Redesigning a small binder against an archaeal ArsR family regulator

The surface covered by the binder is largely greasy. Helices supply most of it, an exposed strand runs along one side, and a loop with charged residues lies at the edge. It belongs to an ArsR family transcriptional regulator from Archaea, one of a large family of DNA-binding proteins, many of which respond to metals. The binder is a single chain of 71 residues. Everything below, structures and outcomes alike, was computed by a model and not measured, so whether any of these designs truly binds is unknown.

Target sequence: MTRVKVITDIGELVSVFRSLDTELKAQVFRELVDNWRTEREIQEKYGKEGVRVLKFFEKLKLVETRWQTSKDGKTEKGYHSYYSAYNINCGAPMNEIIDVIYVAGMSDSEFKKWEDKIIDLVGTSGMFAGDVAEKLNVSSTFLKSIVRRSLKLDYKGHRIEVISV

Starting binder sequence: DSRLRIRIEPRDPPDDDDGDESTKPLPDFDAEVPRGDVSRLLRLARRALIAAVAAAGGRASWARISIELLN

Backbone model:
């Protein structure tokens, strides 16, 4: 049975583009459809880059997790996707679409510059997203897209914070 | 290799039609690419959309974006 996630919020669209943009990401996602996999299992098959993909999917809440016991008797995390497909159909102002596709298609080096600016600005205590957008003179859509693409930043309510990983 | 279809269809929100040359629609962006080309295509799409909006005097207001995974 195909389980489809419907996406209508333009602010989530960068997650879709970045989850689909490499064959490795497609391969890791397929491992998680219908089967629970551990970080170790993904690392053994796909290396550290596969683990980065796994963590990215978890941050974006594209996968579910559970704690389980390994064959060694240790506690480990399992990963699984409930959804096997995405249906994206968003109406939005053109300027917001332009901002989303800019962030989604941005080179890694340019993205890192924006990511580092935000990290420096929010510091260890975080900052309200509206204040970040104002200080950087960017749209809320642009900012949300950067945070969604990042493995180092996340929203905690209305604040942007650096996450530990 | 999986393929993605990306469509960006400029549309104005519902409003009164002014009925002059300012109603010229922006062209659709519609592309189907291998998965590995998505980021490059998005950069090209952004350039095309910015140029189209500038050519229309900055009047584009709304669009619909849809994405279809083709297997």
């Amino acid at each position: 049975m195909t389980r489809v996630k419907v996406i209508t919020d333009i602010g989530e669209l960068v997650s879709v583009f970045r989850s689909l943009d490499t064959e490795l990401k497609a391969q890791v996602f397929r491992e998680l459809v219908d089967n629970w996999r551990t970080e170790r299992e993904i690392q053994e098959k796909y290396g550290k880059e596969g683990v980065r993909v796994l963590k990215f999917f978890e941050k974006l809440k594209l996968v579910e997790t559970r704690w389980q016991t390994s064959k060694d008797g240790k506690t480990e995390k399992g990963y699984h996707s409930y959804y096997s497909a995405y249906n994206i159909n968003c109406g939005a102002p053109m300027n917001e679409i332009i901002d989303v596709i800019y962030v989604a298609g941005m080179s890694d080096s340019e993205f890192k510059k924006w990511e580092d600016k935000i990290i420096d600005l929010v510091g260890t205590s975080g900052m309200f997203a509206g204040d970040v957008a104002e200080k950087l003179n960017v749209s809320s859509t642009f900012l949300k897209s950067i945070v969604r693409r990042s493995l180092k930043l996340d929203y905690k309510g209305h604040r942007i914070e650096v996450i530990s990983v | 290799d999986s393929r993605l279809r990306i469509r960006i269809e400029p549309r104005d929100p519902p409003d009164d039609d002014d009925g002059d040359e300012s109603t010229k629609p922006l062209p659709d962006f519609d592309a189907e690419v291998p998965r590995g080309d998505v980021s490059r295509l998005l950069r090209l799409a952004r350039r095309a959309l910015i140029a189209a909006v500038a050519a229309a005097g900055g009047r584009a207001s709304w669009a619909r974006i849809s994405i279809e995974l083709l297997n």

On the target, Leu13, Phe17, Ile97, Ile98 and Ile101 formed the greasy center, with Met94, Ala104 and Gly105 around it. The exposed strand ran from Asn87 to Pro93, and the loop held Leu20, Asp21 and Thr22, with Glu23 just beyond.

The starting binder met this surface with three elements. Its third strand, around Ala63, Ile65 and Ile67, paired backbone to backbone with the target's strand. Its first helix placed Leu42, Arg46 and Leu49 over the target's helices. Its first strand added Ile6 and Ile8, and Arg35 reached the loop. Each variant below changed one or two binder residues and was compared with the best design so far, called the reference.

1. The first variant carried one edit, Ile65 to Glu. It scored far below the reference, which was kept. Ile65 sat in the binder's third strand, its side chain against the target's Leu13, Phe17, Cys90 and Ile97 and its backbone hydrogen-bonded to Cys90. With Glu65 the model could not place the binder with confidence. The likely reason is that a negative charge is costly to bury among greasy side chains.

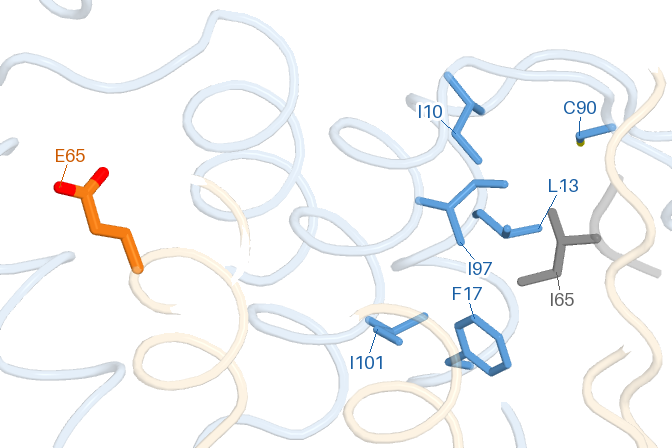
Binder edit Ile65 to Glu, with the old side chain in gray, the new one in orange and target residues including Leu13, Phe17, Cys90 and Ile97 in blue, laid onto the earlier design's pose. Here and below, any dashes link polar atoms that lie close in one sampled model; the discussion ignores those that don't recur across predictions.

2. Two edits came together, Ile8 to Val and Ser39 to Asp. The variant ranked level with the reference, which stayed in place. Ile8, in the first strand, had rested on the target's Ile97, and the smaller Val8 made only slight contact there. Ser39, in the first helix, had hydrogen-bonded to the target's Arg18, and Asp39 formed a salt bridge with it instead. The stronger charge pairing may have offset the thinner greasy contact, but the pair cannot show this.

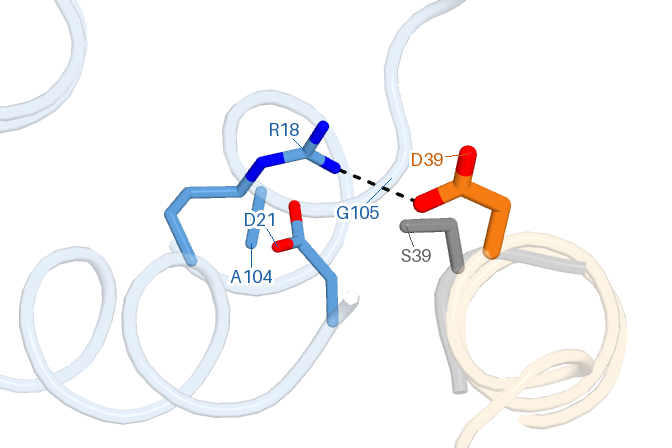
Binder edit Ser39 to Asp, near target residues Arg18, Asp21, Ala104 and Gly105.

3. Arg46 to Met was tried alone. It was computed to be unfavorable, and the reference did not change. Arg46, in the first helix, had lain against the target's Ile101 and Tyr102. Met46 turned to Phe17 and Ala104, while Ile8 lost its contact with Ile97 and Arg35 its hydrogen bond to the backbone of Leu20. The new greasy contacts apparently did not repay those losses.

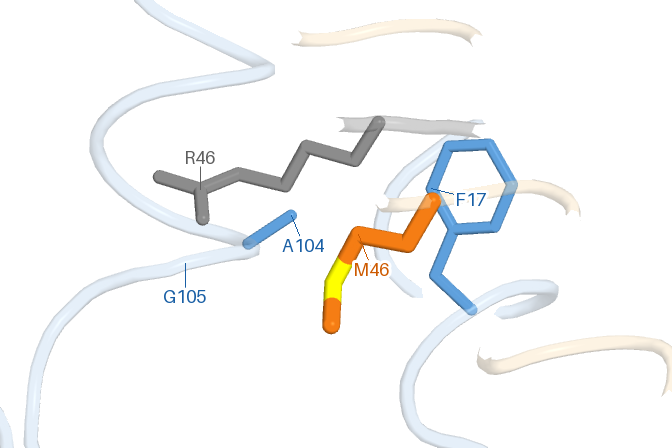
Binder edit Arg46 to Met, near target residues Phe17, Ala104 and Gly105, with the old binder laid onto the new pose.

4. The next variant replaced Arg35 with Lys. A loss was predicted, and the reference was retained. Arg35 had covered Leu20, Asp21, Thr22, Glu23 and Ala26 on the target and hydrogen-bonded to the backbone of Leu20, despite lying close to the like-charged Arg30. Lys35 kept only Glu23, now in a salt bridge. Both residues are positively charged, so the difference probably lay in arginine's larger, flatter end group, which can cover more surface.

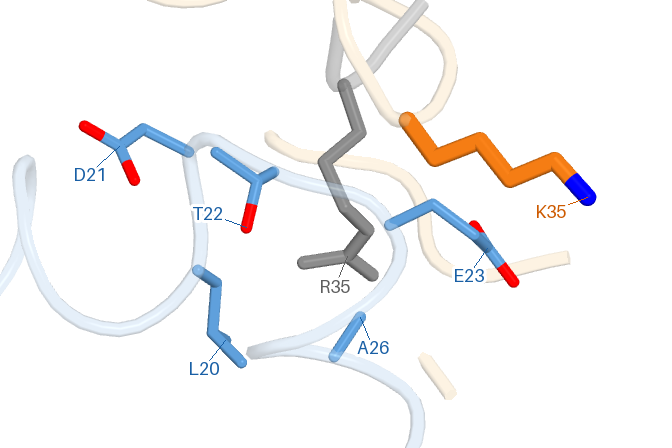
Binder edit Arg35 to Lys, near target residues Leu20, Asp21, Thr22, Glu23 and Ala26.

5. Ile8 to Thr and Arg43 to His were made together. The variant ranked far worse, so the reference stood. Ile8 had rested on the target's Ile97, and Arg43, in the first helix, had lain on Gly105 and hydrogen-bonded to its backbone. Neither replacement held a steady contact, and the whole binder shifted on the target. Thr8 is more polar than isoleucine and His43 shorter than arginine, which may explain the lost contacts, but the two effects cannot be separated.

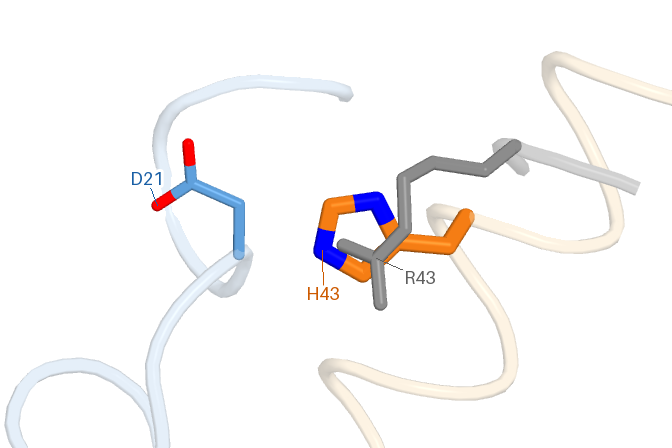
Binder edit Arg43 to His, near target residue Asp21, with the old binder laid onto the new pose.

6. Ser39 to Asn and Arg46 to Lys formed the next pair. Together they were predicted to be harmful, and the reference remained. Asn39 lost the hydrogen bond to the target's Arg18 and made only slight contact nearby. Lys46 still lay against Ile101 and Tyr102, as Arg46 had. Hydrogen bonds from Arg35 to the backbone of Leu20 and from Arg43 to that of Gly105 also disappeared. Those polar losses may account for the result, though neither edit can be singled out.

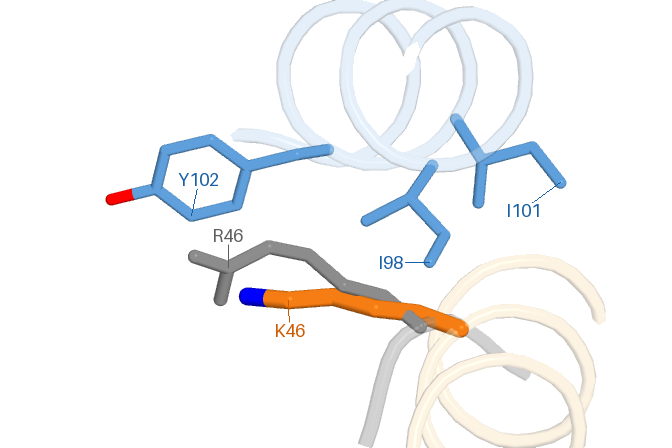
Binder edit Arg46 to Lys, near target residues Ile98, Ile101 and Tyr102.

7. This variant combined Leu49 to Ile with Ile67 to Phe. It scored below the reference, which was carried on. Ile49, in the first helix, kept its predecessor's contacts with the target's Met94 and Ile98. Phe67, in the third strand, kept Phe17, Ile88 and the backbone pairing with Ile88, and added Val16. Since the local contacts were preserved or extended, they do not explain the loss. Farther away, Arg35 gave up its hydrogen bond to the backbone of Leu20.

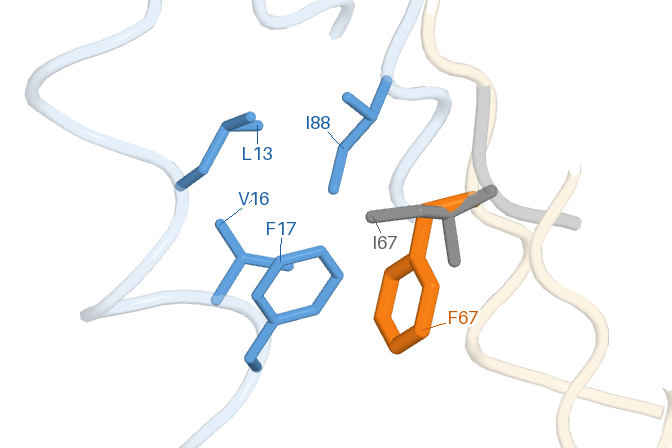
Binder edit Ile67 to Phe, near target residues Leu13, Val16, Phe17 and Ile88.

8. Ile6 to Leu was a single edit in the first strand. It ranked better, and the variant became the new reference. Both side chains rested on the target's Phe17, so the direct contact was unchanged in kind. Elsewhere Val53 reached Met94 and Arg64 hydrogen-bonded to the backbone of Asn89, while Pro10 left Met94 and Arg43 no longer lay on Gly105. Leucine's different branching may have fitted better beside the phenylalanine ring, but the contacts alone do not settle it.

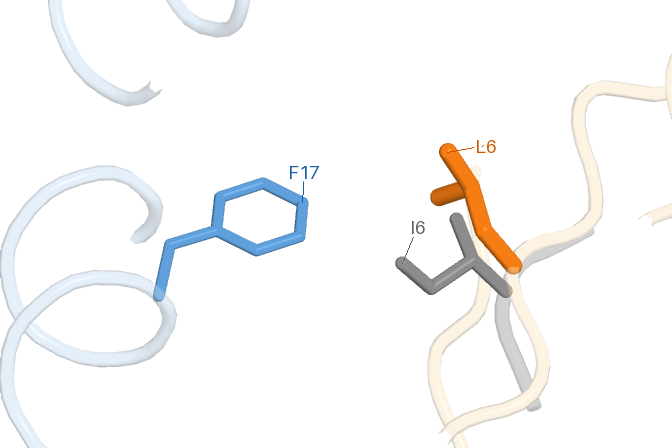
Binder edit Ile6 to Leu, near target residue Phe17.

9. Val53 to Trp and Ile67 to Pro were tested on the new reference. The combination was computed to be unfavorable, and the reference held. Trp53, in the first helix, widened the contact from Met94 alone to Met94, Asn95 and Ile98. Pro67 touched Leu13, Val16, Phe17 and Ile88, but the backbone hydrogen bond to Ile88 was gone. Proline has no backbone N–H to offer, a plausible cost in a paired strand, although Trp53 may have contributed.

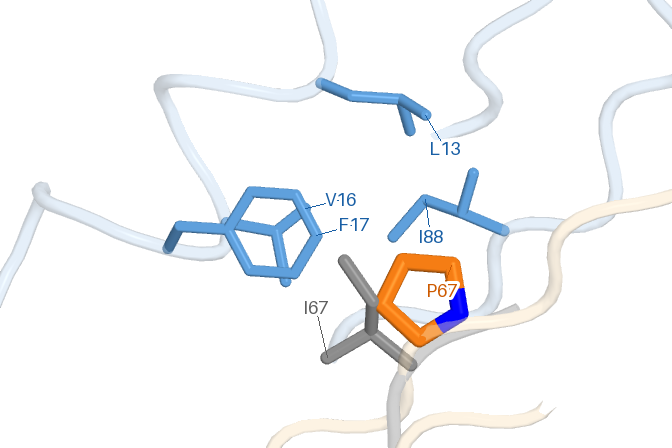
Binder edit Ile67 to Pro, near target residues Leu13, Val16, Phe17 and Ile88.

10. Arg43 to Lys was paired with Leu49 to Val. The result was a predicted loss, with no change of reference. Arg43 had hydrogen-bonded to the backbone of the target's Gly105, whereas Lys43 made only slight contact. Val49 still met Met94 and Ile98, as Leu49 had. The missing hydrogen bond is the clearest local difference, but the smaller side chain at position 49 could also have mattered.

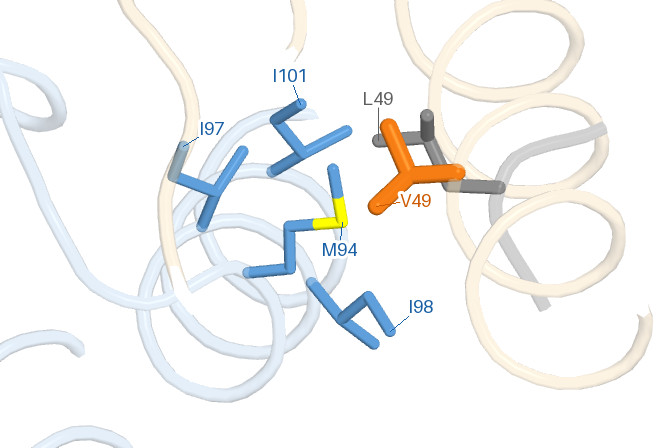
Binder edit Leu49 to Val, near target residues Met94, Ile97, Ile98 and Ile101.

11. Arg46 to His and Ile67 to Val came as a pair. The variant scored above the reference and replaced it. His46 kept the target's Ile101 and Tyr102 and added Ile98. Val67 retained Phe17, Ile88 and the backbone pairing with Ile88. Pro10 again rested on Met94, and Ser39 hydrogen-bonded to Arg18, while Val53 and Arg64 lost contacts. The aromatic ring of His46 may have suited its greasy and aromatic neighbors, but the gain belongs to the pair.

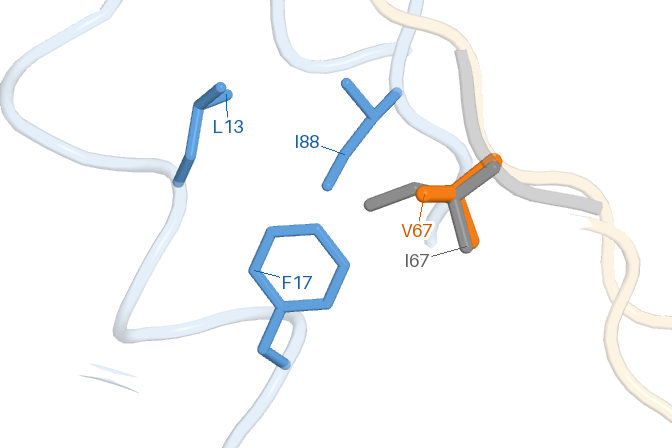
Binder edit Ile67 to Val, near target residues Leu13, Phe17 and Ile88.

12. Trp62 to Arg was made alone in the third strand. It was predicted to be harmless, neither gain nor loss, and the reference was kept. Trp62 had covered Gly91, Ala92 and Pro93 on the target, and Arg62 still covered the last two. Arg35 exchanged its hydrogen bond to the backbone of Leu20 for a salt bridge with Glu23. The large aromatic ring seems to have contributed little that arginine could not replace.

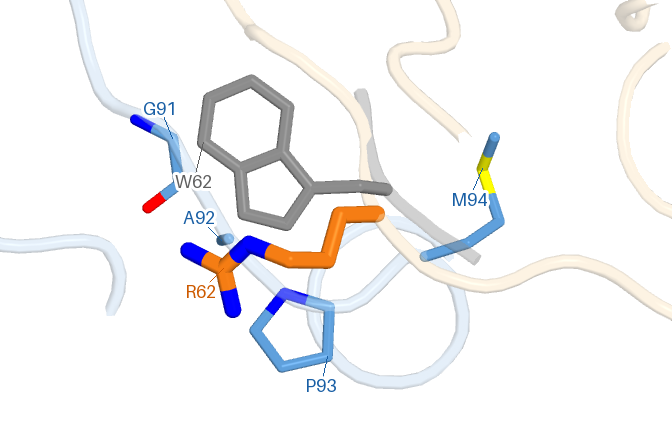
Binder edit Trp62 to Arg, near target residues Gly91, Ala92, Pro93 and Met94.

13. At the same position, Trp62 to Asn was tried. Its rank was about equal to the reference's, which again remained. The short Asn62 made only slight contact with Ala92, Pro93 and Met94. Arg35 once more turned from the Leu20 backbone to a salt bridge with Glu23. Losing most of the side-chain contact at position 62 thus had little predicted cost, perhaps because other parts of the interface mattered more.

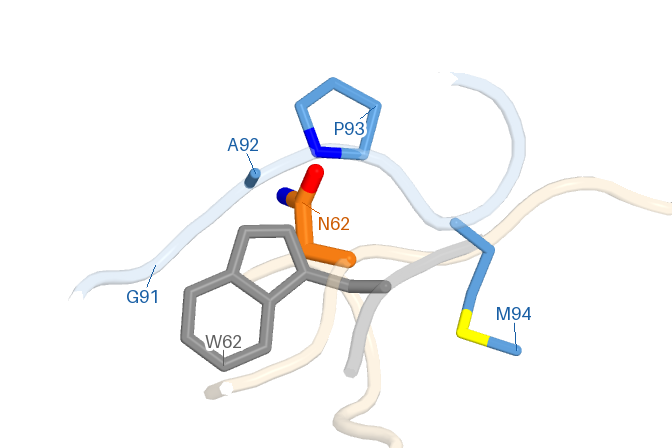
Binder edit Trp62 to Asn, near target residues Gly91, Ala92, Pro93 and Met94.

14. Leu42 to Lys and Ile65 to Leu were combined. The variant ranked far worse, and the reference was unchanged. Leu42, in the first helix, had packed among Phe17, Ile101, Ala104 and Gly105 on the target. Lys42 lost Ile101 and came close to the like-charged Arg18, though it hydrogen-bonded to the backbone of Ala104. Leu65 kept its backbone bond to Cys90 and touched Ile10, Leu13 and Ile97. Placing a positive charge in that setting was probably costly, but Leu65 may share the blame.

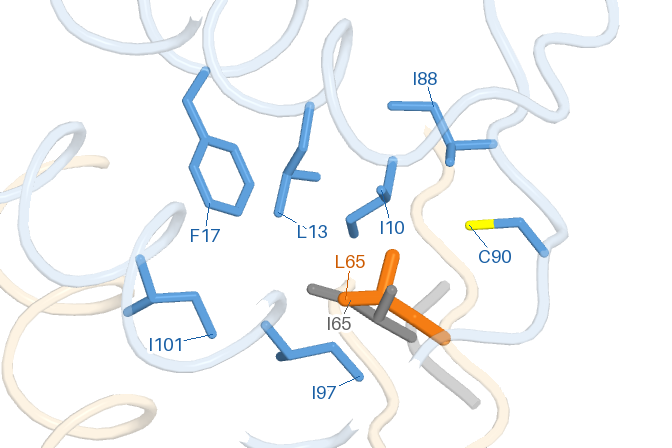
Binder edit Ile65 to Leu, near target residues including Leu13, Phe17, Cys90, Ile97 and Ile101.

15. Ser39 to Ala was a single edit. It made no real difference to the predicted ranking, and the reference stayed. Ser39 had hydrogen-bonded to the target's Arg18. Ala39 cannot do so through its side chain, and it only grazed Gly105. That one hydrogen bond therefore appears to have been worth little overall.

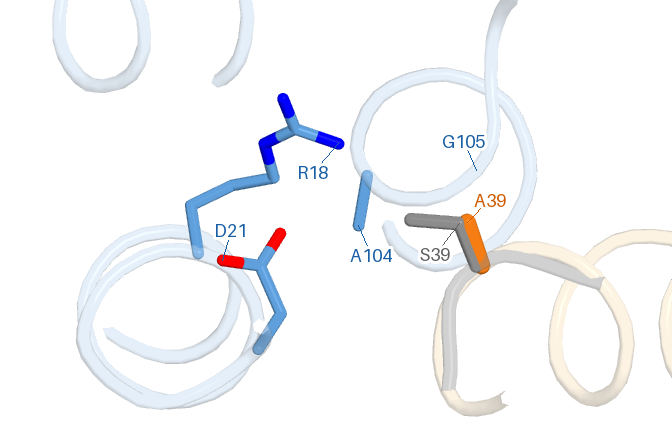
Binder edit Ser39 to Ala, near target residues Arg18, Asp21, Ala104 and Gly105.

16. Trp62 to Glu brought a negative charge to the third strand. It too scored level with the reference, which was not replaced. Glu62 kept contact with the target's Ala92 but not with Gly91 or Pro93. Arg35 again formed a salt bridge with Glu23 and lost its hydrogen bond to the backbone of Leu20. The position evidently tolerated either charge, which suggests that its side chain was not deeply buried.

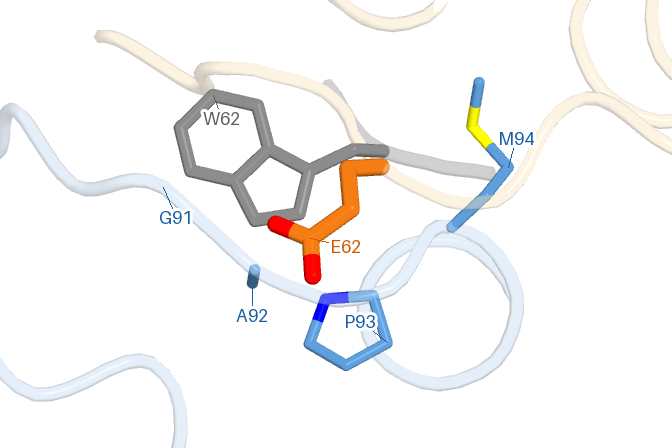
Binder edit Trp62 to Glu, near target residues Gly91, Ala92, Pro93 and Met94.

17. Leu42 to Ile rearranged a greasy side chain without changing its size. Even so, a large loss was predicted, and the reference held its place. Ile42 still touched Phe17, Ile101, Ala104 and Gly105, exactly the target residues Leu42 had met. Elsewhere Ile8 lost Ile97, Pro10 lost Met94 and Arg35 lost Asp21. The direct contacts do not explain so large a drop, though isoleucine's different branching may have fitted the site less well.

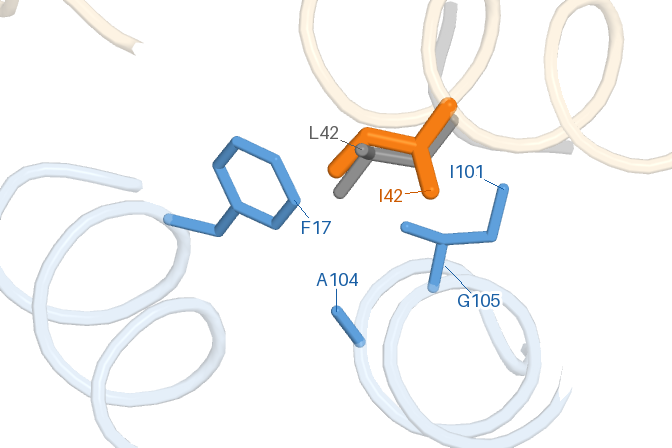
Binder edit Leu42 to Ile, near target residues Phe17, Ile101, Ala104 and Gly105.

18. Gly36 to Tyr and Ala63 to Phe were introduced together. The variant was computed to be strongly unfavorable, and the reference was retained. Gly36, in a loop, had only grazed the target's Asp21, and Tyr36 found no steady contact. Phe63, in the third strand, kept Met94 and the backbone pairing with Ala92, and added Ile97. Ile8 and Pro10, however, lost their contacts with Ile97 and Met94. Two much larger side chains may have crowded the interface, but their effects cannot be divided.

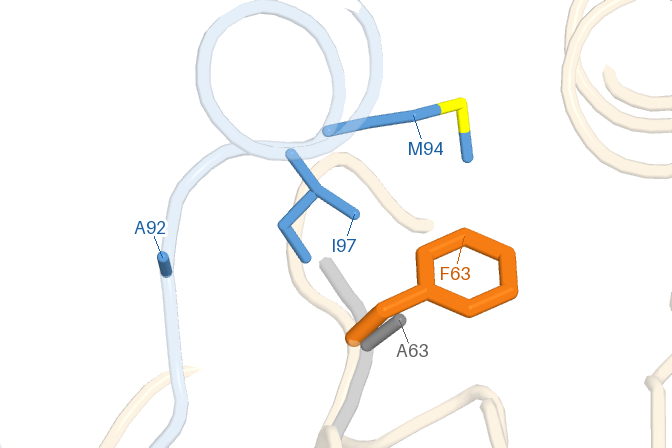
Binder edit Ala63 to Phe, near target residues Ala92, Met94 and Ile97.

The best design overall was the variant from paragraph 11, which carried Ile6 to Leu, Arg46 to His and Ile67 to Val. It was predicted to rank better than the starting binder, with a confidently modelled interface.

Final binder sequence: DSRLRLRIEPRDPPDDDDGDESTKPLPDFDAEVPRGDVSRLLRLAHRALIAAVAAAGGRASWARISVELLN

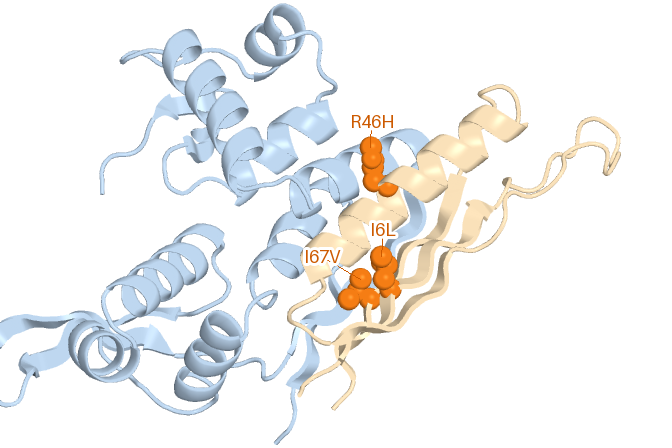
The whole final complex, with the target in pale blue, the binder in pale orange and the side chains that differ from the start as orange spheres.

What this target wants from a binder

The predictions favor a greasy core with closely fitted side chains. Position 42 should stay leucine: isoleucine alone brought a large predicted loss, and lysine did so in a pair. Position 65 favors isoleucine. Glutamate alone was strongly unfavorable, while the doubt about leucine remains because it was tested only beside Lys42. Leucine is favored at position 6, against the target's Phe17.

Along the target's exposed strand, the predictions favor keeping the backbone pairing. Valine at position 67 preserved it and was part of a gain. Proline broke it and phenylalanine kept it, yet both belonged to losing pairs. Small alanine at position 63 is the safer choice, since phenylalanine was tried only in a pair that fell far behind.

At the rim, arginine at position 35 is favored over lysine. Arginine at position 43 also looks worth keeping, although its replacements were always paired with other edits. Histidine at position 46 appeared in a winning pair, while methionine alone was unfavorable and lysine was in a losing pair. Leucine at position 49 is a cautious choice, as isoleucine and valine were tested only in losing pairs. At position 8, a greasy side chain seems preferable to threonine, again with the doubt of paired edits.

Positions 62 and 39 offer more freedom. Arginine, asparagine and glutamate all matched tryptophan at 62, and alanine matched serine at 39. Above all, the predictions advise against putting charge into the greasy center, breaking the strand pairing, or assuming that a side chain which touches the same residues will fit equally well.